The binding site on the copper chaperone PCu(A)C from Sphingomonadales posed a problem of mixed chemistry. Its strands and loops presented nonpolar methionines and prolines alongside a histidine, a tyrosine, exposed backbone and an acidic stretch. A helical minibinder of 94 residues had to cover the greasy surface without leaving polar groups buried and unpaired.

Target sequence: MRHGIWPALMLALAVAACGETPAEAPAAEAGALTGVTVTQGRLSLPPVKGNPAAVYFEIANAGDKDLMIRAATVEGAASTQLHQMGTWNLQPSMDQLMQVPVPKGQTVKFAPGGLHVMVYELSDTLAAGGTTQVTLNLVGGETVTFPVEIRAAGDER

Starting binder: DNDERFYRIIAFYAMFSPPMTRRRLRALERFFRRIQRFVRRNRHRPVDRRIIRRLRRISRDFVRDFFGDDADDEDLDEYERFYFRLALDYYRRQ

The two are predicted to dock like this:
């Protein structure tokens, strides 16, 4: 049954034969939202196994409305939190955020020393040089999905 | 600024370990100041064996002070290599 089922699906000629190659597949899945672009996605592995990782990226909102990130998921990890790191008078702080605004016309950066997605309980399949997928959940129910490059801890490339 | 960048990076990774205590915060601050002072004393000196040995010794002292109660020797060696690389990068960016 397995091999007999897929030959017909492999030929998917019904789609190609119908001339329904009109919908150009989005080259990058730049996000589910018109006007929203995510770039420089990367995941920084922890220096010691078992510690959390961090996800960084830039999100540009060229759409017509303010957006609010309320959660993220990372393929290959059990859970995440939105965080902001700060320092005051050499006293570091790390605060969990319930939401991160992305105002219209703005670019918000998740970068070392500031905003990040903290990533917990990583699968062993997440290795430096590989990739995984991050999905941002927005207030209102919409999502944005983008790839991240997996980097060793402290690798700022 | 290179000093601010260095402090934010070392603090970020240190905050993932066991709870930050006053003792551990002092160890982190001491590490920062020892590396900063050493780099200032050696401005314009290229990396050589003396520089490497000193940066590694300072990094080893830090990781043992900060992580020593909660990490085995293998993890301490990994932390030492990691914080040494951060200190060496900071030295090179002076």
């Amino acid at each position: 049954m397995r091999h007999g089922i897929w030959p017909a699906l492999m030929l998917a000629l019904a789609v190609a034969a119908c001339g329904e190659t009109p919908a150009e597949a989005p080259a990058a899945e730049a996000g589910a939202l018109t006007g929203v672009t995510v770039t420089q996605g990367r995941l920084s592995l922890p220096p010691v196994k078992g510690n959390p990782a961090a996800v960084y990226f830039e999100i540009a909102n060229a759409g017509d409305k303010d957006l609010m990130i309320r959660a993220a998921t990372v393929e290959g990890a059990a859970s995440t939190q939105l965080h902001q790191m700060g320092t005051w008078n050499l006293q570091p702080s790390m605060d969990q955020l319930m939401q991160v605004p992305v105002p219209k016309g703005q670019t918000v950066k998740f970068a070392p020393g500031g905003l990040h997605v903290m990533v917990y309980e990583l699968s062993d399949t997440l290795a430096a040089g590989g990739t995984t997928q991050v999905t941002l959940n927005l207030v209102g129910g919409e999502t944005v999905t983008f790839p991240v490059e997996i980097r060793a801890a402290g690798d700022e490339r | 600024d290179n000093d601010e960048r260095f402090y934010r990076i070392i603090a970020f990774y240190a905050m993932f370990s066991p709870p930050m205590t006053r003792r551990r915060l002092r160890a982190l601050e001491r590490f920062f100041r020892r590396i900063q002072r050493f780099v200032r004393r050696n401005r314009h000196r290229p990396v050589d064996r003396r520089i490497i040995r000193r940066l590694r010794r300072i990094s080893r002292d830090f990781v043992r002070d900060f992580f020593g109660d909660d990490a085995d020797d293998e993890d301490l060696d990994e932390y030492e290599r990691f914080y040494f690389r951060l200190a060496l990068d900071y030295y090179r960016r002076q």

Every structure and change in binding described here came from a computational model, and none was measured. A script chose the swaps and applied them to the incumbent, the best design up to that point.

## Variant 1

Arg8Phe, Tyr13Ala and Phe82Trp together made the modelled interaction much weaker. In the binder's first helix, Arg8 had hydrogen-bonded to the backbone of target Gly113, and Tyr13 to target Ser44 and the Gly154 backbone. Tyr13 and fourth-helix Phe82 had also covered target Pro47 and Ala153. The variant could not be placed reliably, and no single swap could be blamed.

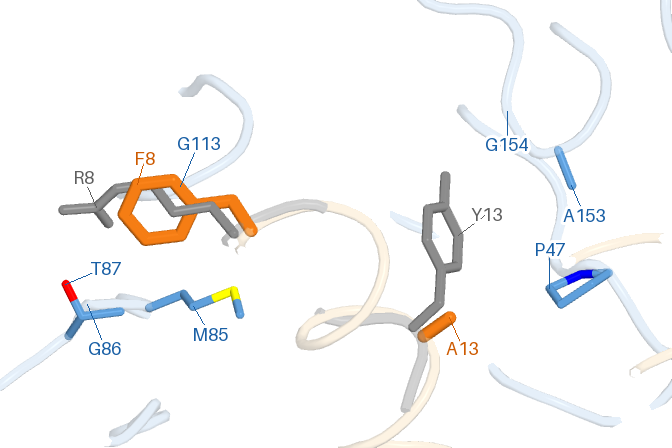
Arg8Phe and Tyr13Ala near target Pro47, Gly113, Ala153 and Gly154, with old side chains gray, new ones orange and target residues blue. Only one of the repeated predictions is pictured each time, with dashes for its possible hydrogen bonds; a bond that most other predictions lack is treated as absent in the text.

## Variant 2

With Ile9Leu and Asp75Lys, predicted binding was essentially unchanged, and neither swap was kept. Binder position 9 still lay against target Glu156, and position 75 against target Val48. The charge reversal at 75 apparently mattered little beside that nonpolar partner.

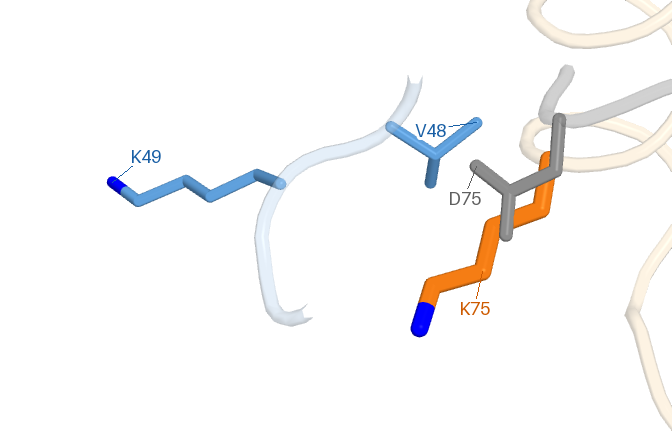
Asp75Lys beside target Val48 and Lys49.

## Variant 3

Tyr7Arg alone was predicted to weaken binding. The binder's first-helix tyrosine had rested against target Thr87 and Leu90 and hydrogen-bonded to the Leu90 backbone. Arginine found no lasting partner, suggesting that a flexible, charged chain was a poor substitute for the ring.

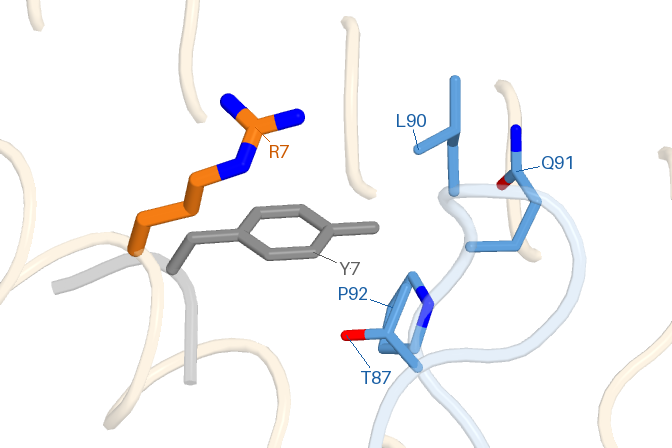
Tyr7Arg near target Thr87, Leu90, Gln91 and Pro92.

## Variant 4

Ile10Leu and Phe12Glu left the modelled interaction about as strong as before, so the start remained the incumbent. Binder position 10 had no persistent contact in either form. Phe12 had nestled among target Ala54, Met85, Met94 and His116, whereas glutamate hydrogen-bonded to target Tyr56 and touched Pro112. The polar bond may have offset the lost packing.

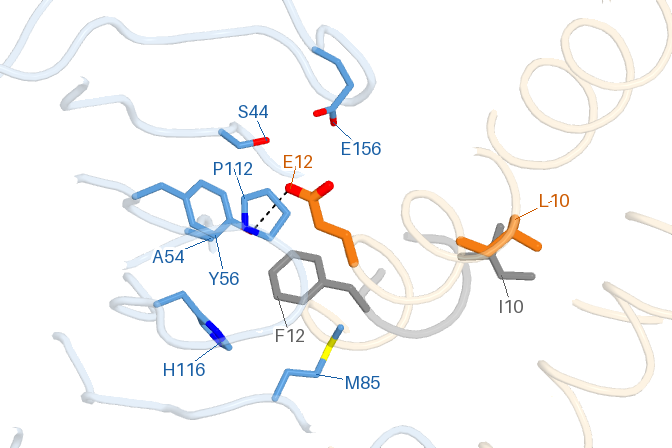
Phe12Glu and Ile10Leu with target Ala54, Tyr56, Met85, Pro112 and His116.

## Variant 5

The modelled interaction got weaker with Arg8Glu and Phe12Trp. Binder Trp12 retained most of the phenylalanine's neighbours and hydrogen-bonded to target Tyr56, but binder Glu8 lost the bond to target Gly113 and only grazed Met85. Binder Tyr13 also left target Ala153. Either the loss at 8 or the bulk at 12 could have been responsible.

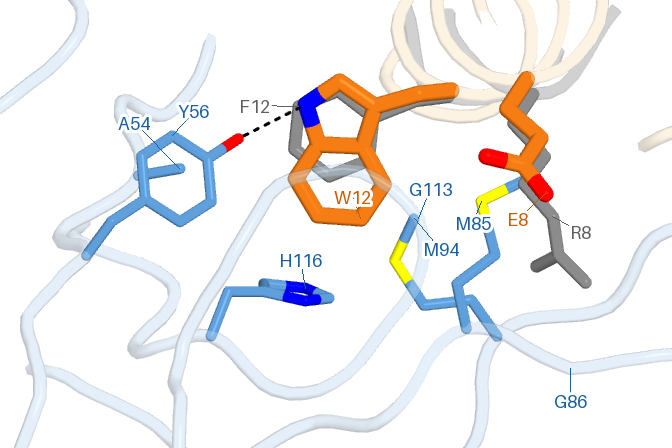
Phe12Trp and Arg8Glu among target Tyr56, Met85, Met94, Gly113 and His116.

## Variant 6

Arg5Asn with Tyr7Gln was predicted to weaken binding sharply. The swaps removed the binder charge that had paired with target Glu156 and the ring that had covered target Thr87 and Leu90. Both losses were plausible causes, but there was no dependable complex to inspect.

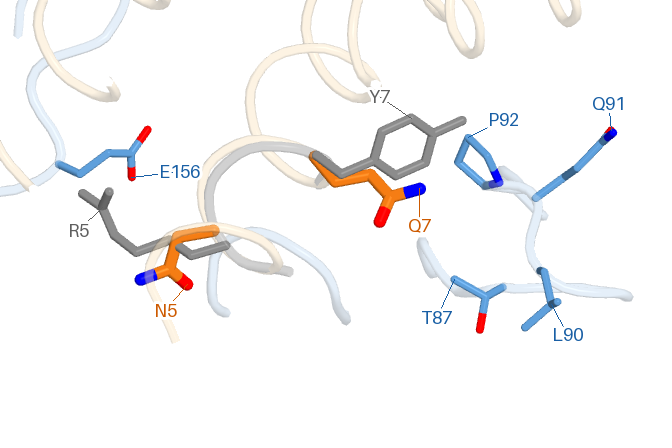
Tyr7Gln and Arg5Asn near target Thr87, Leu90 and Glu156.

## Variant 7

On its own, Met15Thr weakened the modelled interaction. The binder's first-helix methionine had stretched across target Pro92, Ser93 and Met94. Short, branched threonine probably could not span that surface, although its placement was uncertain.

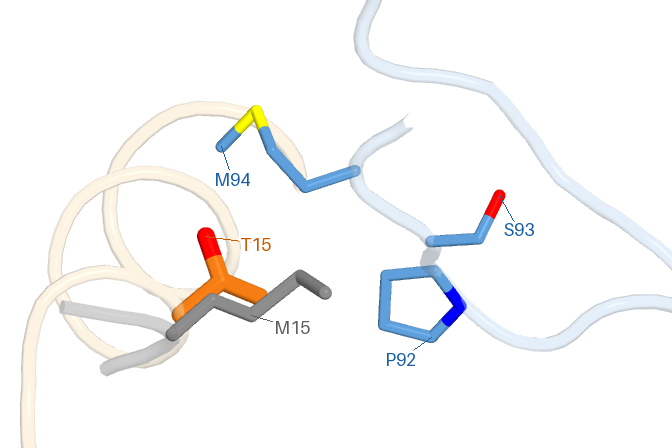
Met15Thr beside target Pro92, Ser93 and Met94.

## Variant 8

Arg8Val, Glu78Ser and Phe82Asn gave weaker predicted binding. Binder Arg8 had engaged target Gly113, while in the fourth helix Glu78 had only brushed target Pro47 and Val48, and Phe82 had covered target Pro47 and Ala153. Trading that ring for a small amide may have cost packing, but the bound arrangement was unresolved and the swaps could not be separated.

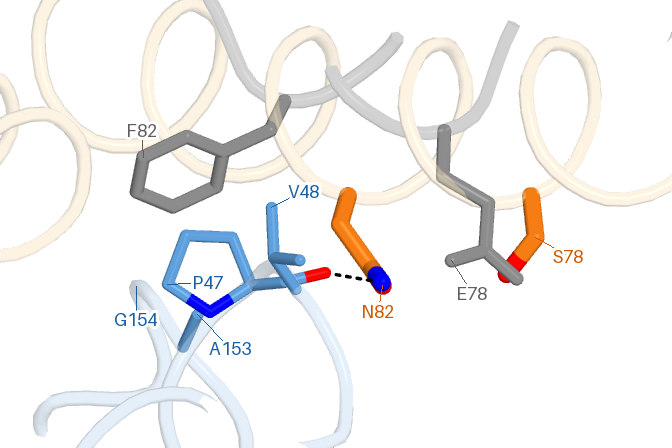
Phe82Asn and Glu78Ser near target Pro47, Val48, Ala153 and Gly154.

## Variant 9

After Tyr13Phe and Met15Arg, the modelled interaction was far weaker. Binder position 13 lost the hydroxyl that could bond to target Ser44 and Gly154, and position 15 acquired a charge where methionine had met target Pro92 and Met94. No trustworthy geometry emerged to show which mattered more.

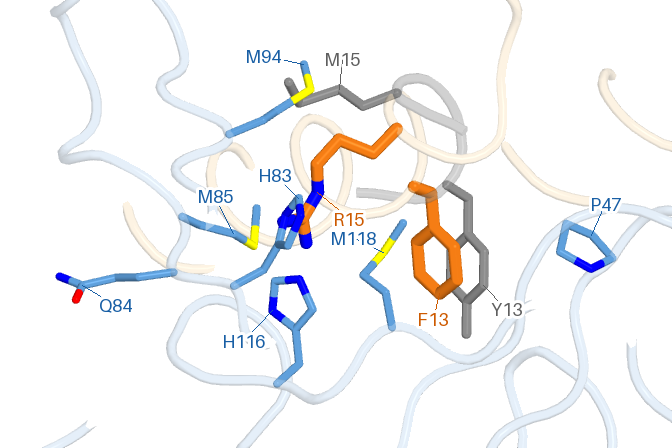
Met15Arg and Tyr13Phe with target Pro47, Met85, Met94, His116 and Met118.

## Variant 10

Arg8Met was predicted to strengthen binding, and this variant became the incumbent. Methionine gave up the backbone hydrogen bond to target Gly113 but stayed against that residue, and binder Tyr79 gained contact with target Pro47. A long, uncharged chain seemed to suit this spot well enough to outweigh the lost bond.

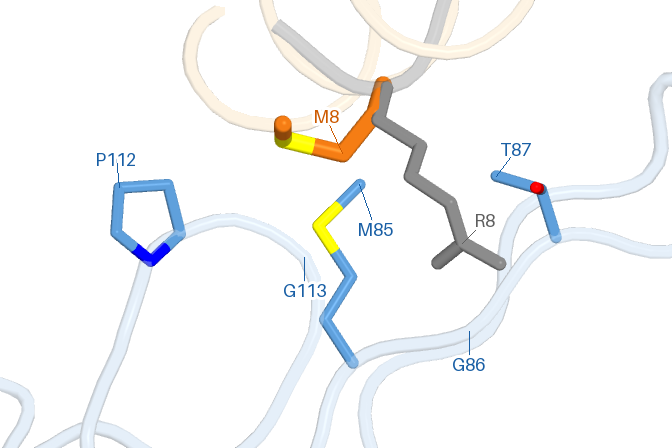
Arg8Met near target Met85, Gly86, Pro112 and Gly113.

## Variant 11

Phe16Met, Glu29Phe and Asp75Val made no appreciable difference to predicted binding and were dropped. Binder position 16 kept target Pro52 and Met118 while exchanging Met94 for Ala53. In the second helix, position 29 still only skimmed target Leu90 and Gln91, and binder Val75 scarcely reached target Val48. The added nonpolar groups thus found little to cover.

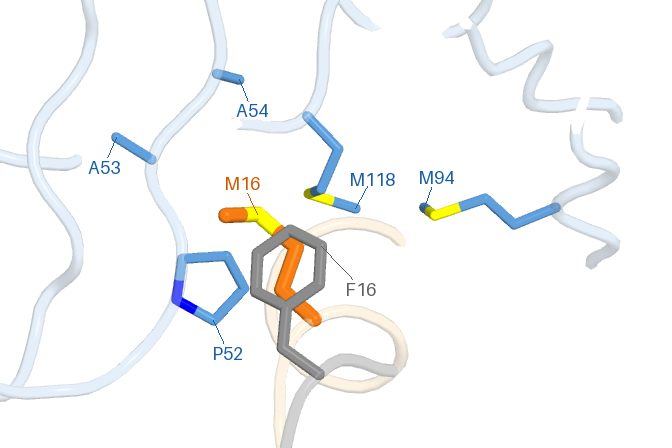
Phe16Met among target Pro52, Ala53, Met94 and Met118.

## Variant 12

Phe12Glu and Tyr91Phe held the modelled interaction roughly level, and the incumbent stood. Binder Glu12 hydrogen-bonded to target Tyr56 and the Gly113 backbone, again apparently compensating for the ring's packing. Binder position 91 made no consistent contact before or after.

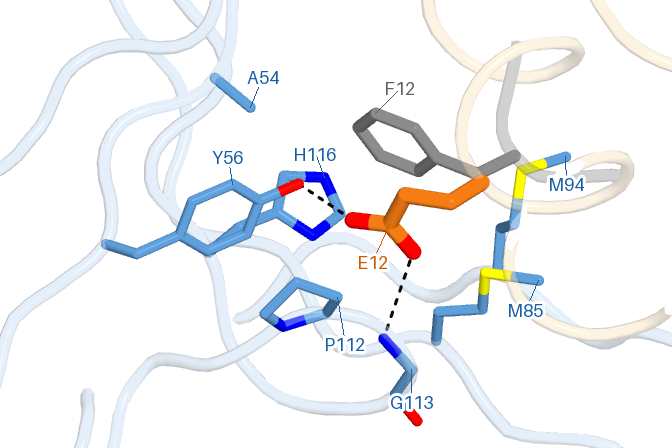
Phe12Glu near target Tyr56, Met85, Pro112, Gly113 and His116.

## Variant 13

Tyr79Leu had little effect on predicted binding and was not retained. Leucine preserved the fourth helix's contact with target Pro47 and Val48 but lost the hydrogen bond to target Asn51. Nonpolar coverage therefore looked more important here than that bond.

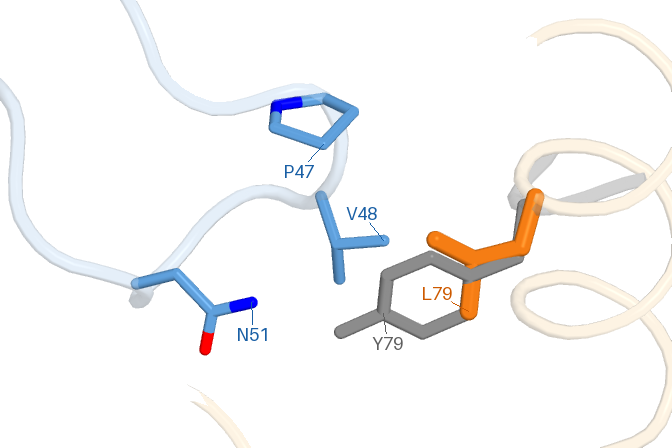
Tyr79Leu beside target Pro47, Val48 and Asn51.

## Variant 14

With Phe16Met and Asp89Asn, the modelled interaction got stronger, and both joined Arg8Met in the incumbent. Binder Met16 kept target Pro52 but lost Met94 and Met118, while binder position 89 had no stable partner in either form. These contacts did not explain the gain, and neither swap had been tested alone.

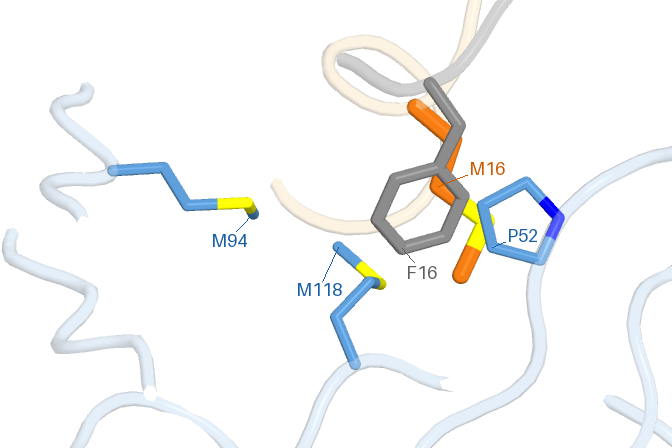
Phe16Met with target Pro52, Met94 and Met118.

## Variant 15

Arg5Glu, Ile10Leu and Phe12Glu were together predicted to strengthen binding, and all were carried forward. Binder Glu5 lost the salt bridge to target Glu156, and Leu10 remained without a regular partner. Glu12 hydrogen-bonded to target Tyr56, His116 and the Gly113 backbone.

The binder also shifted: its Met8 reached target Gly86 and Pro92, its Ile9 met target Pro112, and its Tyr7 left target Thr87 and Leu90. The fuller bonding around Glu12 may have helped. However, the swaps at 10 and 12 had been neutral in variant 4, so the gain probably depended on Arg5Glu or on the swaps kept since then.

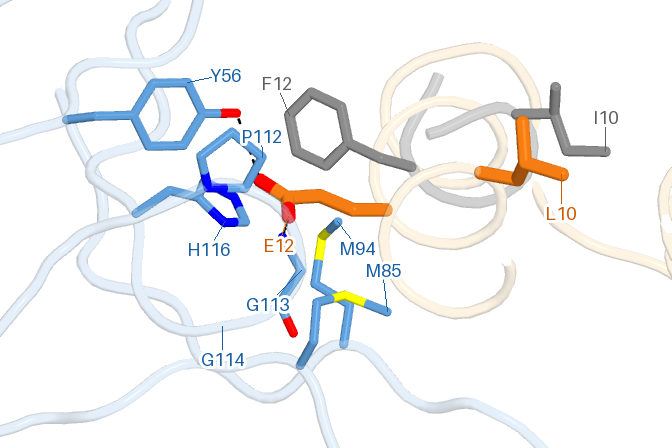
Phe12Glu and Ile10Leu with target Tyr56, Met85, Pro112, Gly113 and His116.

## The resulting design and its site

The best design combined Arg5Glu, Arg8Met, Ile10Leu, Phe12Glu, Phe16Met and Asp89Asn. Its modelled interaction was far stronger than that of the start, and its interface was predicted with confidence.

Final binder: DNDEEFYMILAEYAMMSPPMTRRRLRALERFFRRIQRFVRRNRHRPVDRRIIRRLRRISRDFVRDFFGDDADDEDLDEYERFYFRLALNYYRRQ

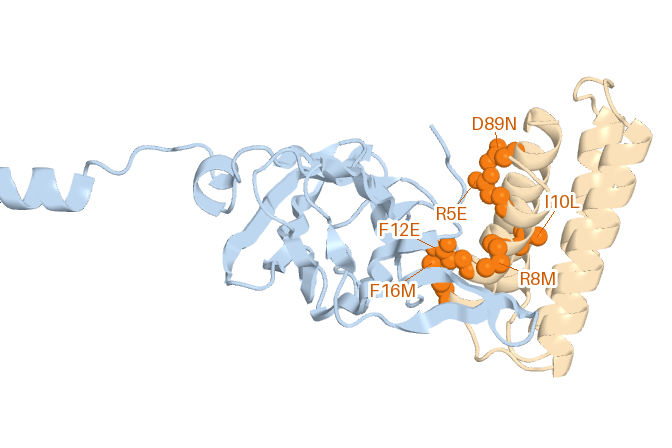
The whole final complex, with the target pale blue, the binder pale orange and side chains that differ from the start as orange spheres.

The predictions favored a first helix with flexible nonpolar side chains around a well-paired polar one. Binder Met8 covered target Met85, Gly86 and Pro92, binder Met15 spanned target Pro92 to Met94, and binder Met16 finished against target His116 and Met118. Single swaps supported methionine at 8 and 15. At binder position 12, glutamate could stand in for phenylalanine, and it accompanied a gain when it bonded to target His116 as well as Tyr56 and Gly113.

In the fourth helix, the predictions favored nonpolar cover for target Pro47, Val48 and Ala153, supplied by tyrosine or leucine at binder position 79 and phenylalanine at 82. They argued against arginine at binder position 7 and threonine at 15. Replacing binder Tyr13 or Phe82, or putting arginine at 15, also looked worth avoiding, though that evidence came only from combined swaps.